Tuning a minibinder against a fungal STI1 domain-containing protein

The target sequence, from an STI1 domain-containing protein of Fungi incertae sedis and possibly a single domain of it, is: MAVHEAEKDADRCIELDSTFVRGYIRKAAVQLIKREFTEAIDTLKLAQEHDKDGKCSREIQQQLMKAYSAMNPTGNGESQEEVLKRAAQDPEVQRILSDPVMQQILQQMQADPKAAQEHLKNPQVAANIRKLMSAGIIRMA

The starting design, a minibinder of 67 residues, is: MNFLKKLLKAAIKSGNIGLAAVLLYFLIKKAEQNGDDPEEIEEFKKLIEKYGKEYEKEYEKEKAKNS

A model of the two together, with the target as the first chain:
């Protein structure tokens, strides 16, 4: 699709929705190109939150799938052992796993994901869970 | 340290092999730093080998599903 045509579609979507949903989608697309996958997912969730009419829902889901798929090590050529070793040495992962509050939340999620759902409303907890997912430690079912 | 072991047991029980493997690497590092029981460290190393193989096996299954 020509850049001019894509820009016209974004302008129309923004015009019909005062929340600038297409602006978020474009930002996420740049973040994906730069391989900033966690940032792209955060941006796409903001787009989803502002897409009250669902007019951009298909494009948001396509970009989310692209981001999550790229976070899996299958695209990097690393063995799964190398992924897990790198994750275990990551200072942010170590901080998360050493936090007693996070340890308790993760334990609850292992036993009953639905019972832990209230904790995911906390933005910091959700960010920590996303970090563990991006590091390859846990996966979305 | 007890919370980490409890989380490890929960991850194994639920089939979260990736989480279990990372926790084992972390537990070994902590145990070596503290000079903990060598027998316990060896047990963790055996579990890493076991769950590392299981993690690769599950990864290949997910890859085949996506083919």
């Amino acid at each position: 699709m020509a850049v001019h045509e894509a820009e016209k579609d974004a302008d129309r979507c923004i015009e019909l929705d005062s929340t600038f949903v297409r602006g978020y989608i474009r930002k996420a697309a740049v973040q994906l190109i730069k391989r900033e996958f966690t940032e792209a997912i955060d941006t796409l969730k903001l787009a989803q939150e502002h897409d009250k009419d669902g007019k951009c829902s298909r494009e948001i889901q396509q970009q989310l799938m692209k981001a999550y798929s790229a976070m899996n090590p299958t695209g990097n050529g690393e063995s799964q052992e190398e992924v897990l070793k790198r994750a275990a040495q990551d200072p942010e992962v170590q901080r998360i796993l050493s936090d007693p509050v996070m340890q308790q939340i993760l334990q609850q999620m292992q036993a009953d994901p639905k019972a832990a759902q209230e904790h995911l409303k906390n933005p910091q907890v959700a960010a920590n869970i996303r970090k563990l997912m991006s590091a390859g430690i846990i996966r979305m079912a | 340290m007890n919370f980490l072991k409890k989380l490890l047991k929960a991850a194994i029980k639920s089939g979260n092999i990736g989480l279990a493997a990372v926790l084992l690497y972390f537990l070994i590092k902590k145990a070596e730093q503290n000079g903990d029981d060598p027998e316990e460290i060896e047990e963790f190393k055996k579990l890493i080998e076991k769950y590392g193989k299981e993690y690769e096996k599950e990864y290949e299954k997910e890859k085949a599903k996506n083919s």

The site is mostly helical. Binder helix 1 lies along target Q103, L106, Q107 and Q110. Helix 2 covers a largely nonpolar patch that includes target L84, A88, L97 and the loop residue I137, while helix 3 reaches target Q80 and R139. All structures and effects on binding here are computed from a model's assessment of the interface, and none is measured. Each variant makes one or more swaps in the working design, the best binder so far.

What happens with F to R at position 3, L to S at position 7, G to V at position 18 and Y to W at position 59?

Result: Predicted binding is reduced, and the starting design stays. Before the swaps, binder L7 rests against target L106 and Q107, and binder Y59 against target Q80, while binder F3 and G18 only graze the site. The variant cannot be placed reliably. Losing leucine's nonpolar bulk is a plausible cause, but the other swaps may share the blame.

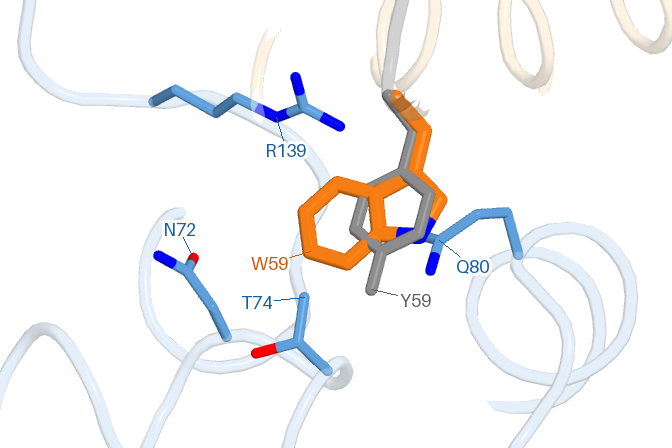
Y to W at position 59, with the variant laid onto the earlier pose, shows the old side chain in gray, the new in orange, and target N72, T74, Q80 and R139 in blue. Each close-up shows one of several predicted models, with close polar atoms joined by dashes; the text goes by what most predictions agree on, which may be fewer bonds.

What does F to G at position 3 do by itself?

Result: The modelled interaction gets stronger, and this becomes the working design. The phenylalanine in helix 1 only brushes target Q103, whereas the glycine's backbone forms a hydrogen bond with target Q107. The large ring seems to contribute little, and removing it may let the helix settle closer to these polar glutamines.

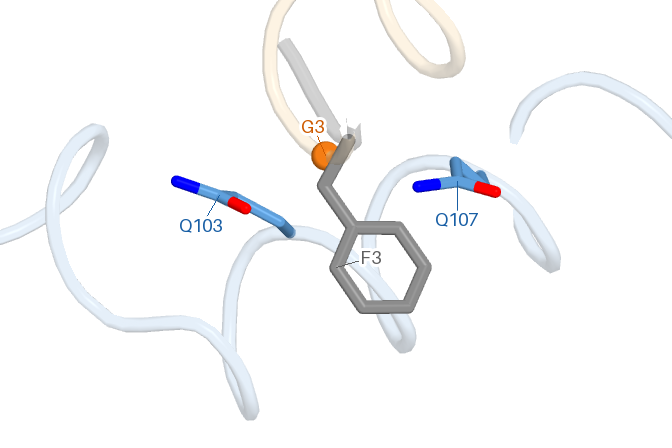
F to G at position 3 is shown with target Q103 and Q107.

How does the design respond to A to G at position 10, F to V at position 26, K to R at position 30 and E to M at position 58?

Result: Predicted binding is essentially unchanged, so the swaps are left behind. Binder R30 gains a hydrogen bond to target S98. However, the smaller binder G10 loosens the contact with target Q110, and binder V26 only skims target A88 and Q94, where phenylalanine lay against Q94 and L97. Position 58 gives up a faint contact with target R139. The binder also shifts, and its N16 loses a hydrogen bond to target Q110. Gains and losses may cancel.

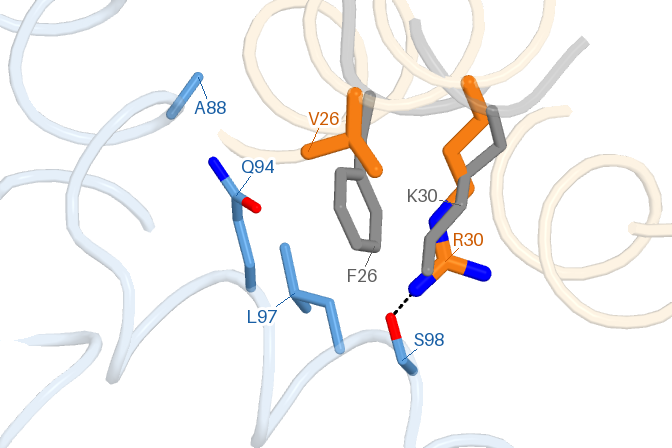
F to V at position 26 and K to R at position 30 appear with target A88, Q94, L97 and S98.

What follows from L to W at position 7 alone?

Result: Predicted affinity falls sharply, and leucine stays. Binder L7 nestles against target L106 and Q107, but with tryptophan no dependable bound arrangement emerges. The likely explanation is shape: both side chains are hydrophobic, yet a broad, rigid indole may not fit a space that suits leucine.

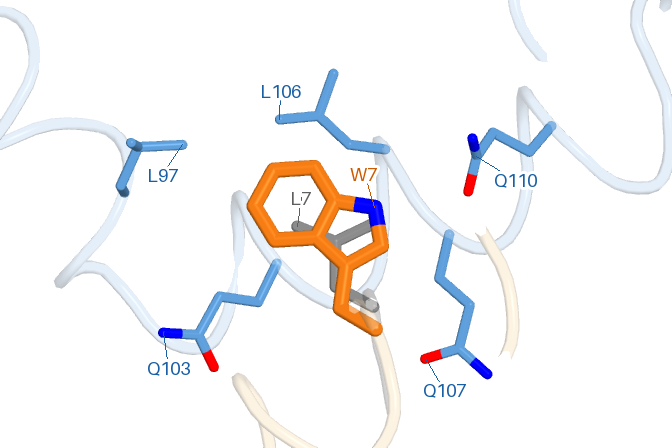
L to W at position 7 is drawn among target L97, Q103, L106, Q107 and Q110.

What about L to K at position 4, A to D at position 11, F to I at position 26 and E to V at position 62?

Result: This set is expected to hurt badly and is dropped. In the working design, binder L4 meets target L97 and Q103, binder A11 grazes target Q110, and binder F26 covers target Q94 and L97. Binder E62 forms a salt bridge with target R139, which valine cannot do. New charges on helix 1 could also be costly to bury, but the variant's placement is too uncertain to tell.

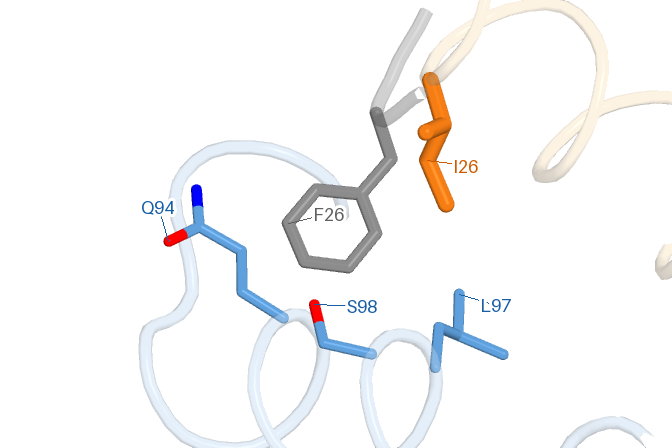
F to I at position 26 is shown beside target Q94, L97 and S98.

What comes of L to M at position 4, G to S at position 18 and F to I at position 26?

Result: Predicted affinity rises, and all three swaps are carried forward. Binder S18 sits against target L84 and I137, which glycine hardly reached. Binder I26 keeps the contacts with target Q94 and L97 and adds A88. Position 4 moves from target L97 and Q103 to S98, and binder G3 loses its hydrogen bond. A closer fit along helix 2 may explain the gain. Since isoleucine at position 26 also appears in the previous variant, it is unlikely to be the sole cause of that loss.

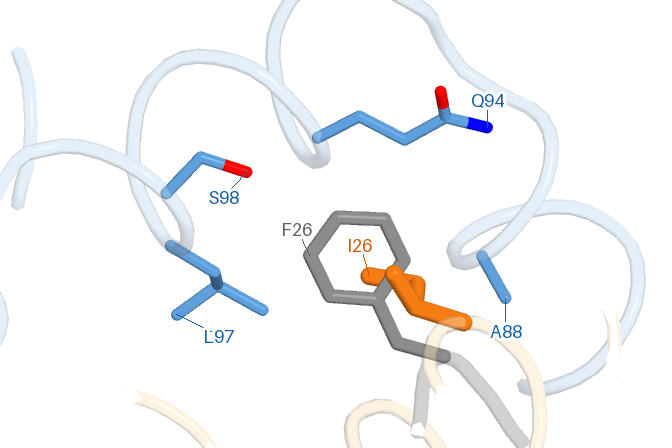
F to I at position 26 is shown beside target A88, Q94, L97 and S98.

What is the effect of I to K at position 26?

Result: The modelled interaction gets much weaker, so isoleucine remains. Binder I26 lies against target A88, Q94 and L97, while the lysine variant has no trustworthy placement. A charged amine prefers water or an acidic partner, and this largely nonpolar patch probably offers little compensation for burying it.

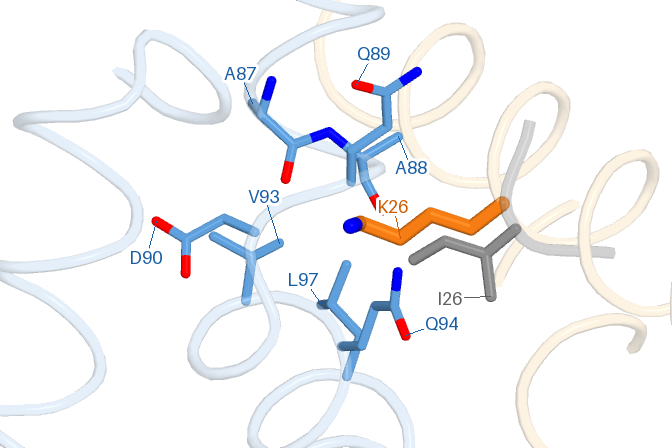
I to K at position 26, with the variant laid onto the earlier pose, appears near target A88, V93, Q94 and L97.

How do K to W at position 6, L to Y at position 19 and K to V at position 29 fare?

Result: Predicted binding is greatly reduced, and none is kept. Beforehand, binder K6 leans on target Q107, and binder K29 has no lasting contact. Binder L19 holds target I137 through both nonpolar contact and a hydrogen bond between backbones. Tyrosine might crowd that close pairing, although the variant gives no reliable structure and the swap is not isolated.

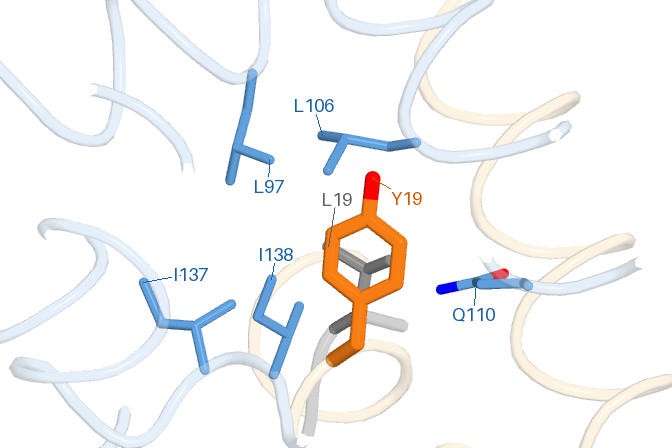
L to Y at position 19 is drawn with target L97, L106, Q110, I137 and I138.

What happens with A to L at position 11, I to A at position 26 and Y to M at position 55?

Result: Predicted affinity falls steeply, leaving the working design as it is. Where the variant sits is unclear, so only the old contacts offer clues. Alanine would cover less of target A88, Q94 and L97 than binder I26 does, and methionine lacks the hydroxyl of binder Y55, which hydrogen-bonds to target Q80. Leucine at position 11 would also add bulk near target Q110.

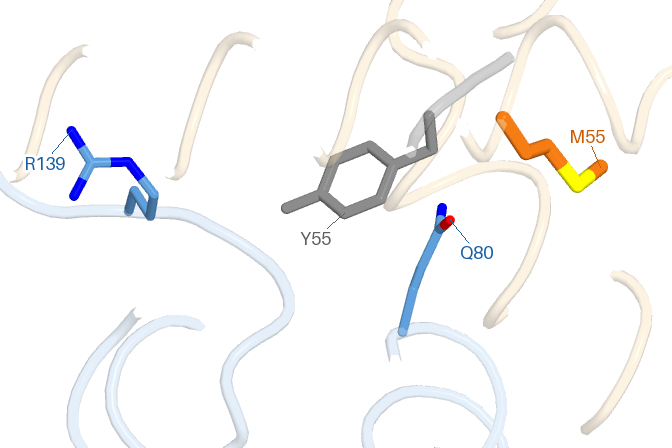
Y to M at position 55 is shown with target Q80 and R139.

What do M to S at position 1, G to A at position 52 and K to F at position 63 bring?

Result: Together they are expected to help, and they join the working design. None of these positions holds a steady target contact just before or after the swaps. Elsewhere, binder S14 moves its hydrogen bond from the backbone of target Q110 to the side chain. The contacts do not clearly explain the gain, though alanine favors a helix more than glycine does and may steady helix 3.

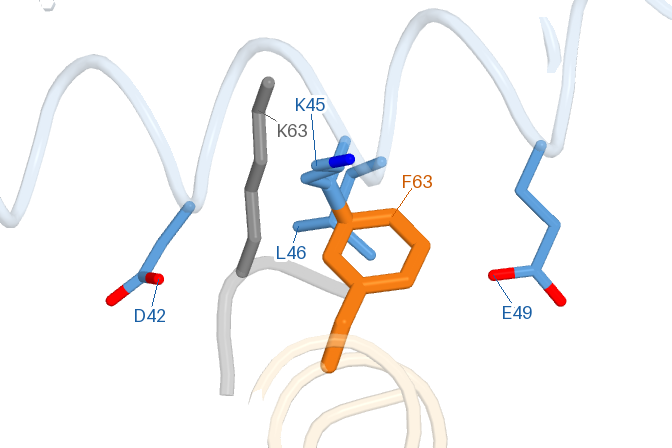
K to F at position 63, with the old binder laid onto the new pose, appears with target D42, K45, L46 and E49.

What about K to R at position 30, F to H at position 63 and S to N at position 67?

Result: The modelled interaction stays about as strong, and the variant is set aside. Binder R30 hydrogen-bonds to target S98, which lysine only brushed, and binder M4 picks up target L97. Positions 63 and 67 have no lasting contact either way. An added hydrogen bond does not guarantee a better prediction.

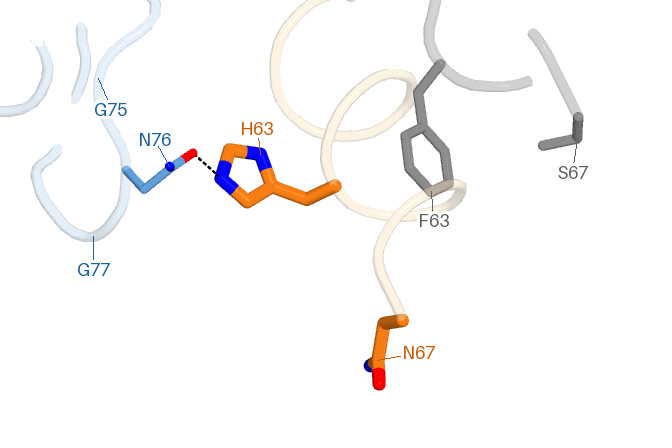
F to H at position 63 and S to N at position 67, with the old binder laid onto the new pose, appear with target G75, N76 and G77.

How does the design respond to A to V at position 21, K to R at position 30, L to M at position 47 and E to Q at position 58?

Result: Predicted binding is improved, making this the working design. Binder V21 presses against target L84, which alanine scarcely reached, and binder R30 again bonds to target S98. Positions 47 and 58 stay clear of the target. Binder L19 gains contact with target L97, while binder Y25 trades target L84 for E81. Because arginine brought no net gain in earlier combinations, valine's extra nonpolar surface is an attractive explanation, though it is never tested alone.

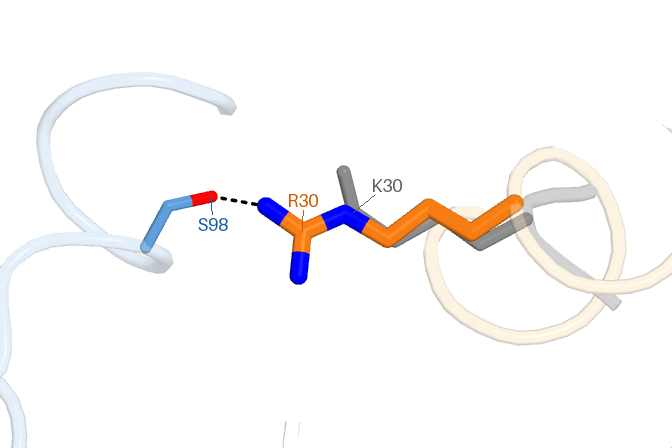
K to R at position 30 is drawn with target S98.

What comes of M to F at position 4, L to A at position 7, V to L at position 22 and Y to F at position 55?

Result: The modelled interaction gets far weaker, and the swaps are discarded. Each replaces an interface residue. Binder M4 meets target L97 and S98; binder L7 meets target Q103, L106 and Q107; binder V22 fits among target L84, A88 and I137; and binder Y55 lies on target Q80 and L84. The variant cannot be positioned with confidence. All the new side chains are nonpolar, which suggests that size and shape matter too.

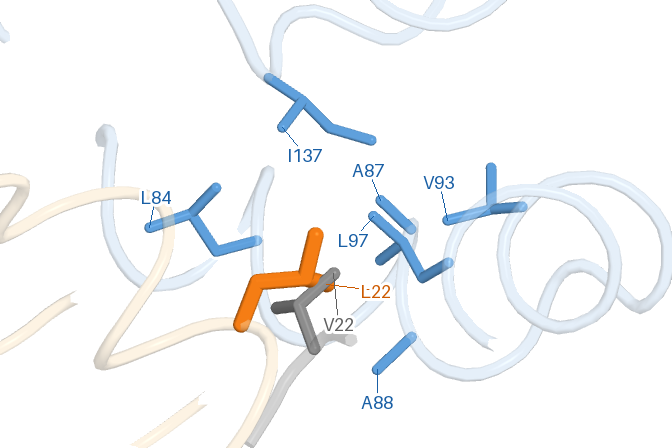
V to L at position 22 is shown among target L84, A87, A88, V93, L97 and I137.

What follows from S to G at position 14, I to L at position 48, K to E at position 57 and N to H at position 66?

Result: Predicted affinity rises, and the working design takes all four. Position 14 loses its hydrogen bond to target Q110, position 48 loses a faint contact with target E81, and positions 57 and 66 make no steady contact. Binder A10 gains target Q107, while binder I26 lets go of target L97. These changes do not account for the improvement.

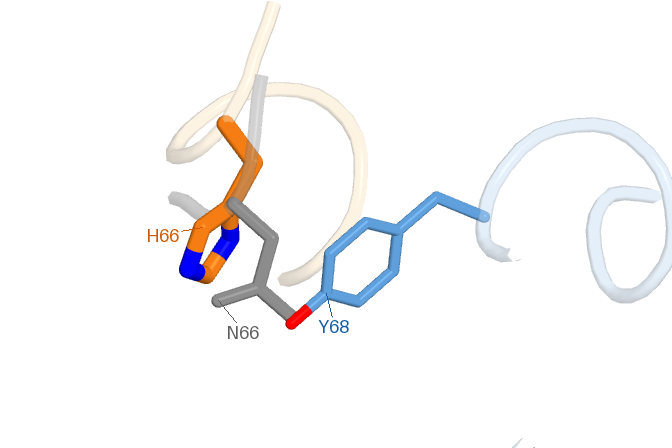
N to H at position 66, with the old binder laid onto the new pose, appears with target Y68.

How do G to S at position 3, M to Y at position 4, L to H at position 7 and E to I at position 62 fare?

Result: They are expected to hurt a great deal and are not adopted. New hydrogen bonds do form, from binder S3 to target Q103 and from binder Y4 and H7 to the backbones of target Q94 and L97, respectively. Binder I62 just reaches target R139. But position 7 no longer lies against target L106 and Q107, binder A10 leaves target Q110, and binder N16 and R30 lose their hydrogen bonds to target Q110 and S98. The new polar contacts apparently cannot replace the earlier fit.

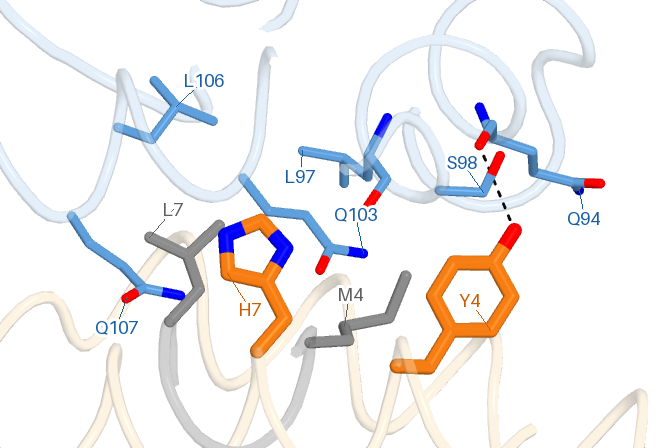
L to H at position 7 and M to Y at position 4 are drawn with target Q94, L97, S98, Q103, L106 and Q107.

What does L to D at position 19 do by itself?

Result: Predicted binding is severely reduced, and leucine is retained. Binder L19 lies against target I137 and I138 and pairs its backbone with that of I137. With aspartate, no convincing complex emerges. Its backbone could in principle make the same bond, so the trouble probably lies in putting a short, charged side chain against isoleucines.

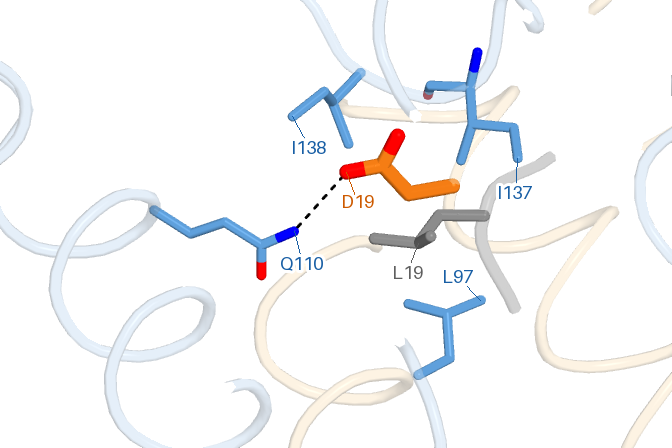
L to D at position 19 is shown with target L97, Q110, I137 and I138.

The best design overall is the working design completed by the swaps at positions 14, 48, 57 and 66. Its interface is modelled with confidence, and its predicted binding is greatly improved over the start. Its sequence is: SNGMKKLLKAAIKGGNISLAVVLLYILIKRAEQNGDDPEEIEEFKKMLEKYAKEYEEQYEKEFAKHS

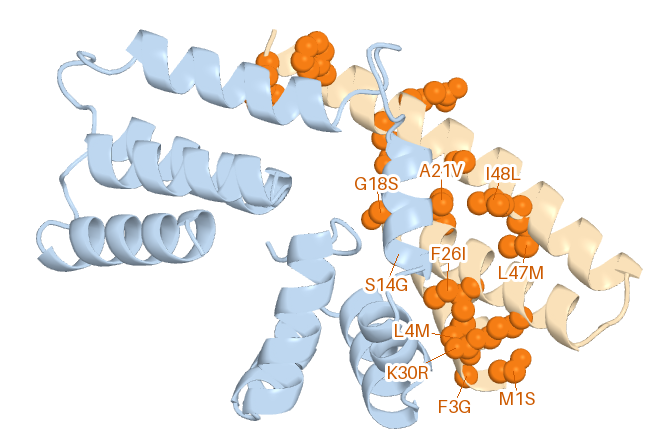
The whole final complex shows the target in pale blue, the binder in pale orange, and side chains that differ from the start as orange spheres.

The predictions favor a binder built around medium-sized nonpolar side chains. The clearest evidence, from single swaps, supports leucine at position 7 against target Q103, L106 and Q107, leucine at position 19 against target I137 and I138, and a nonpolar residue such as isoleucine at position 26 against target A88 and Q94. Glycine is also favored over phenylalanine at position 3. Compact binder residues S18, V21 and V22 gather around target L84, though their support comes only from combined swaps.

Around this core, the favored design has hydrogen bonds from binder N16, Y25 and R30 to target Q110, E81 and S98, respectively, and lays the rings of binder Y55 and Y59 against target Q80. The predictions argue against charge at positions 19 and 26 and against tryptophan at position 7. Less directly, they also discourage a small or polar residue at position 7, and trading a snug nonpolar fit for new hydrogen bonds.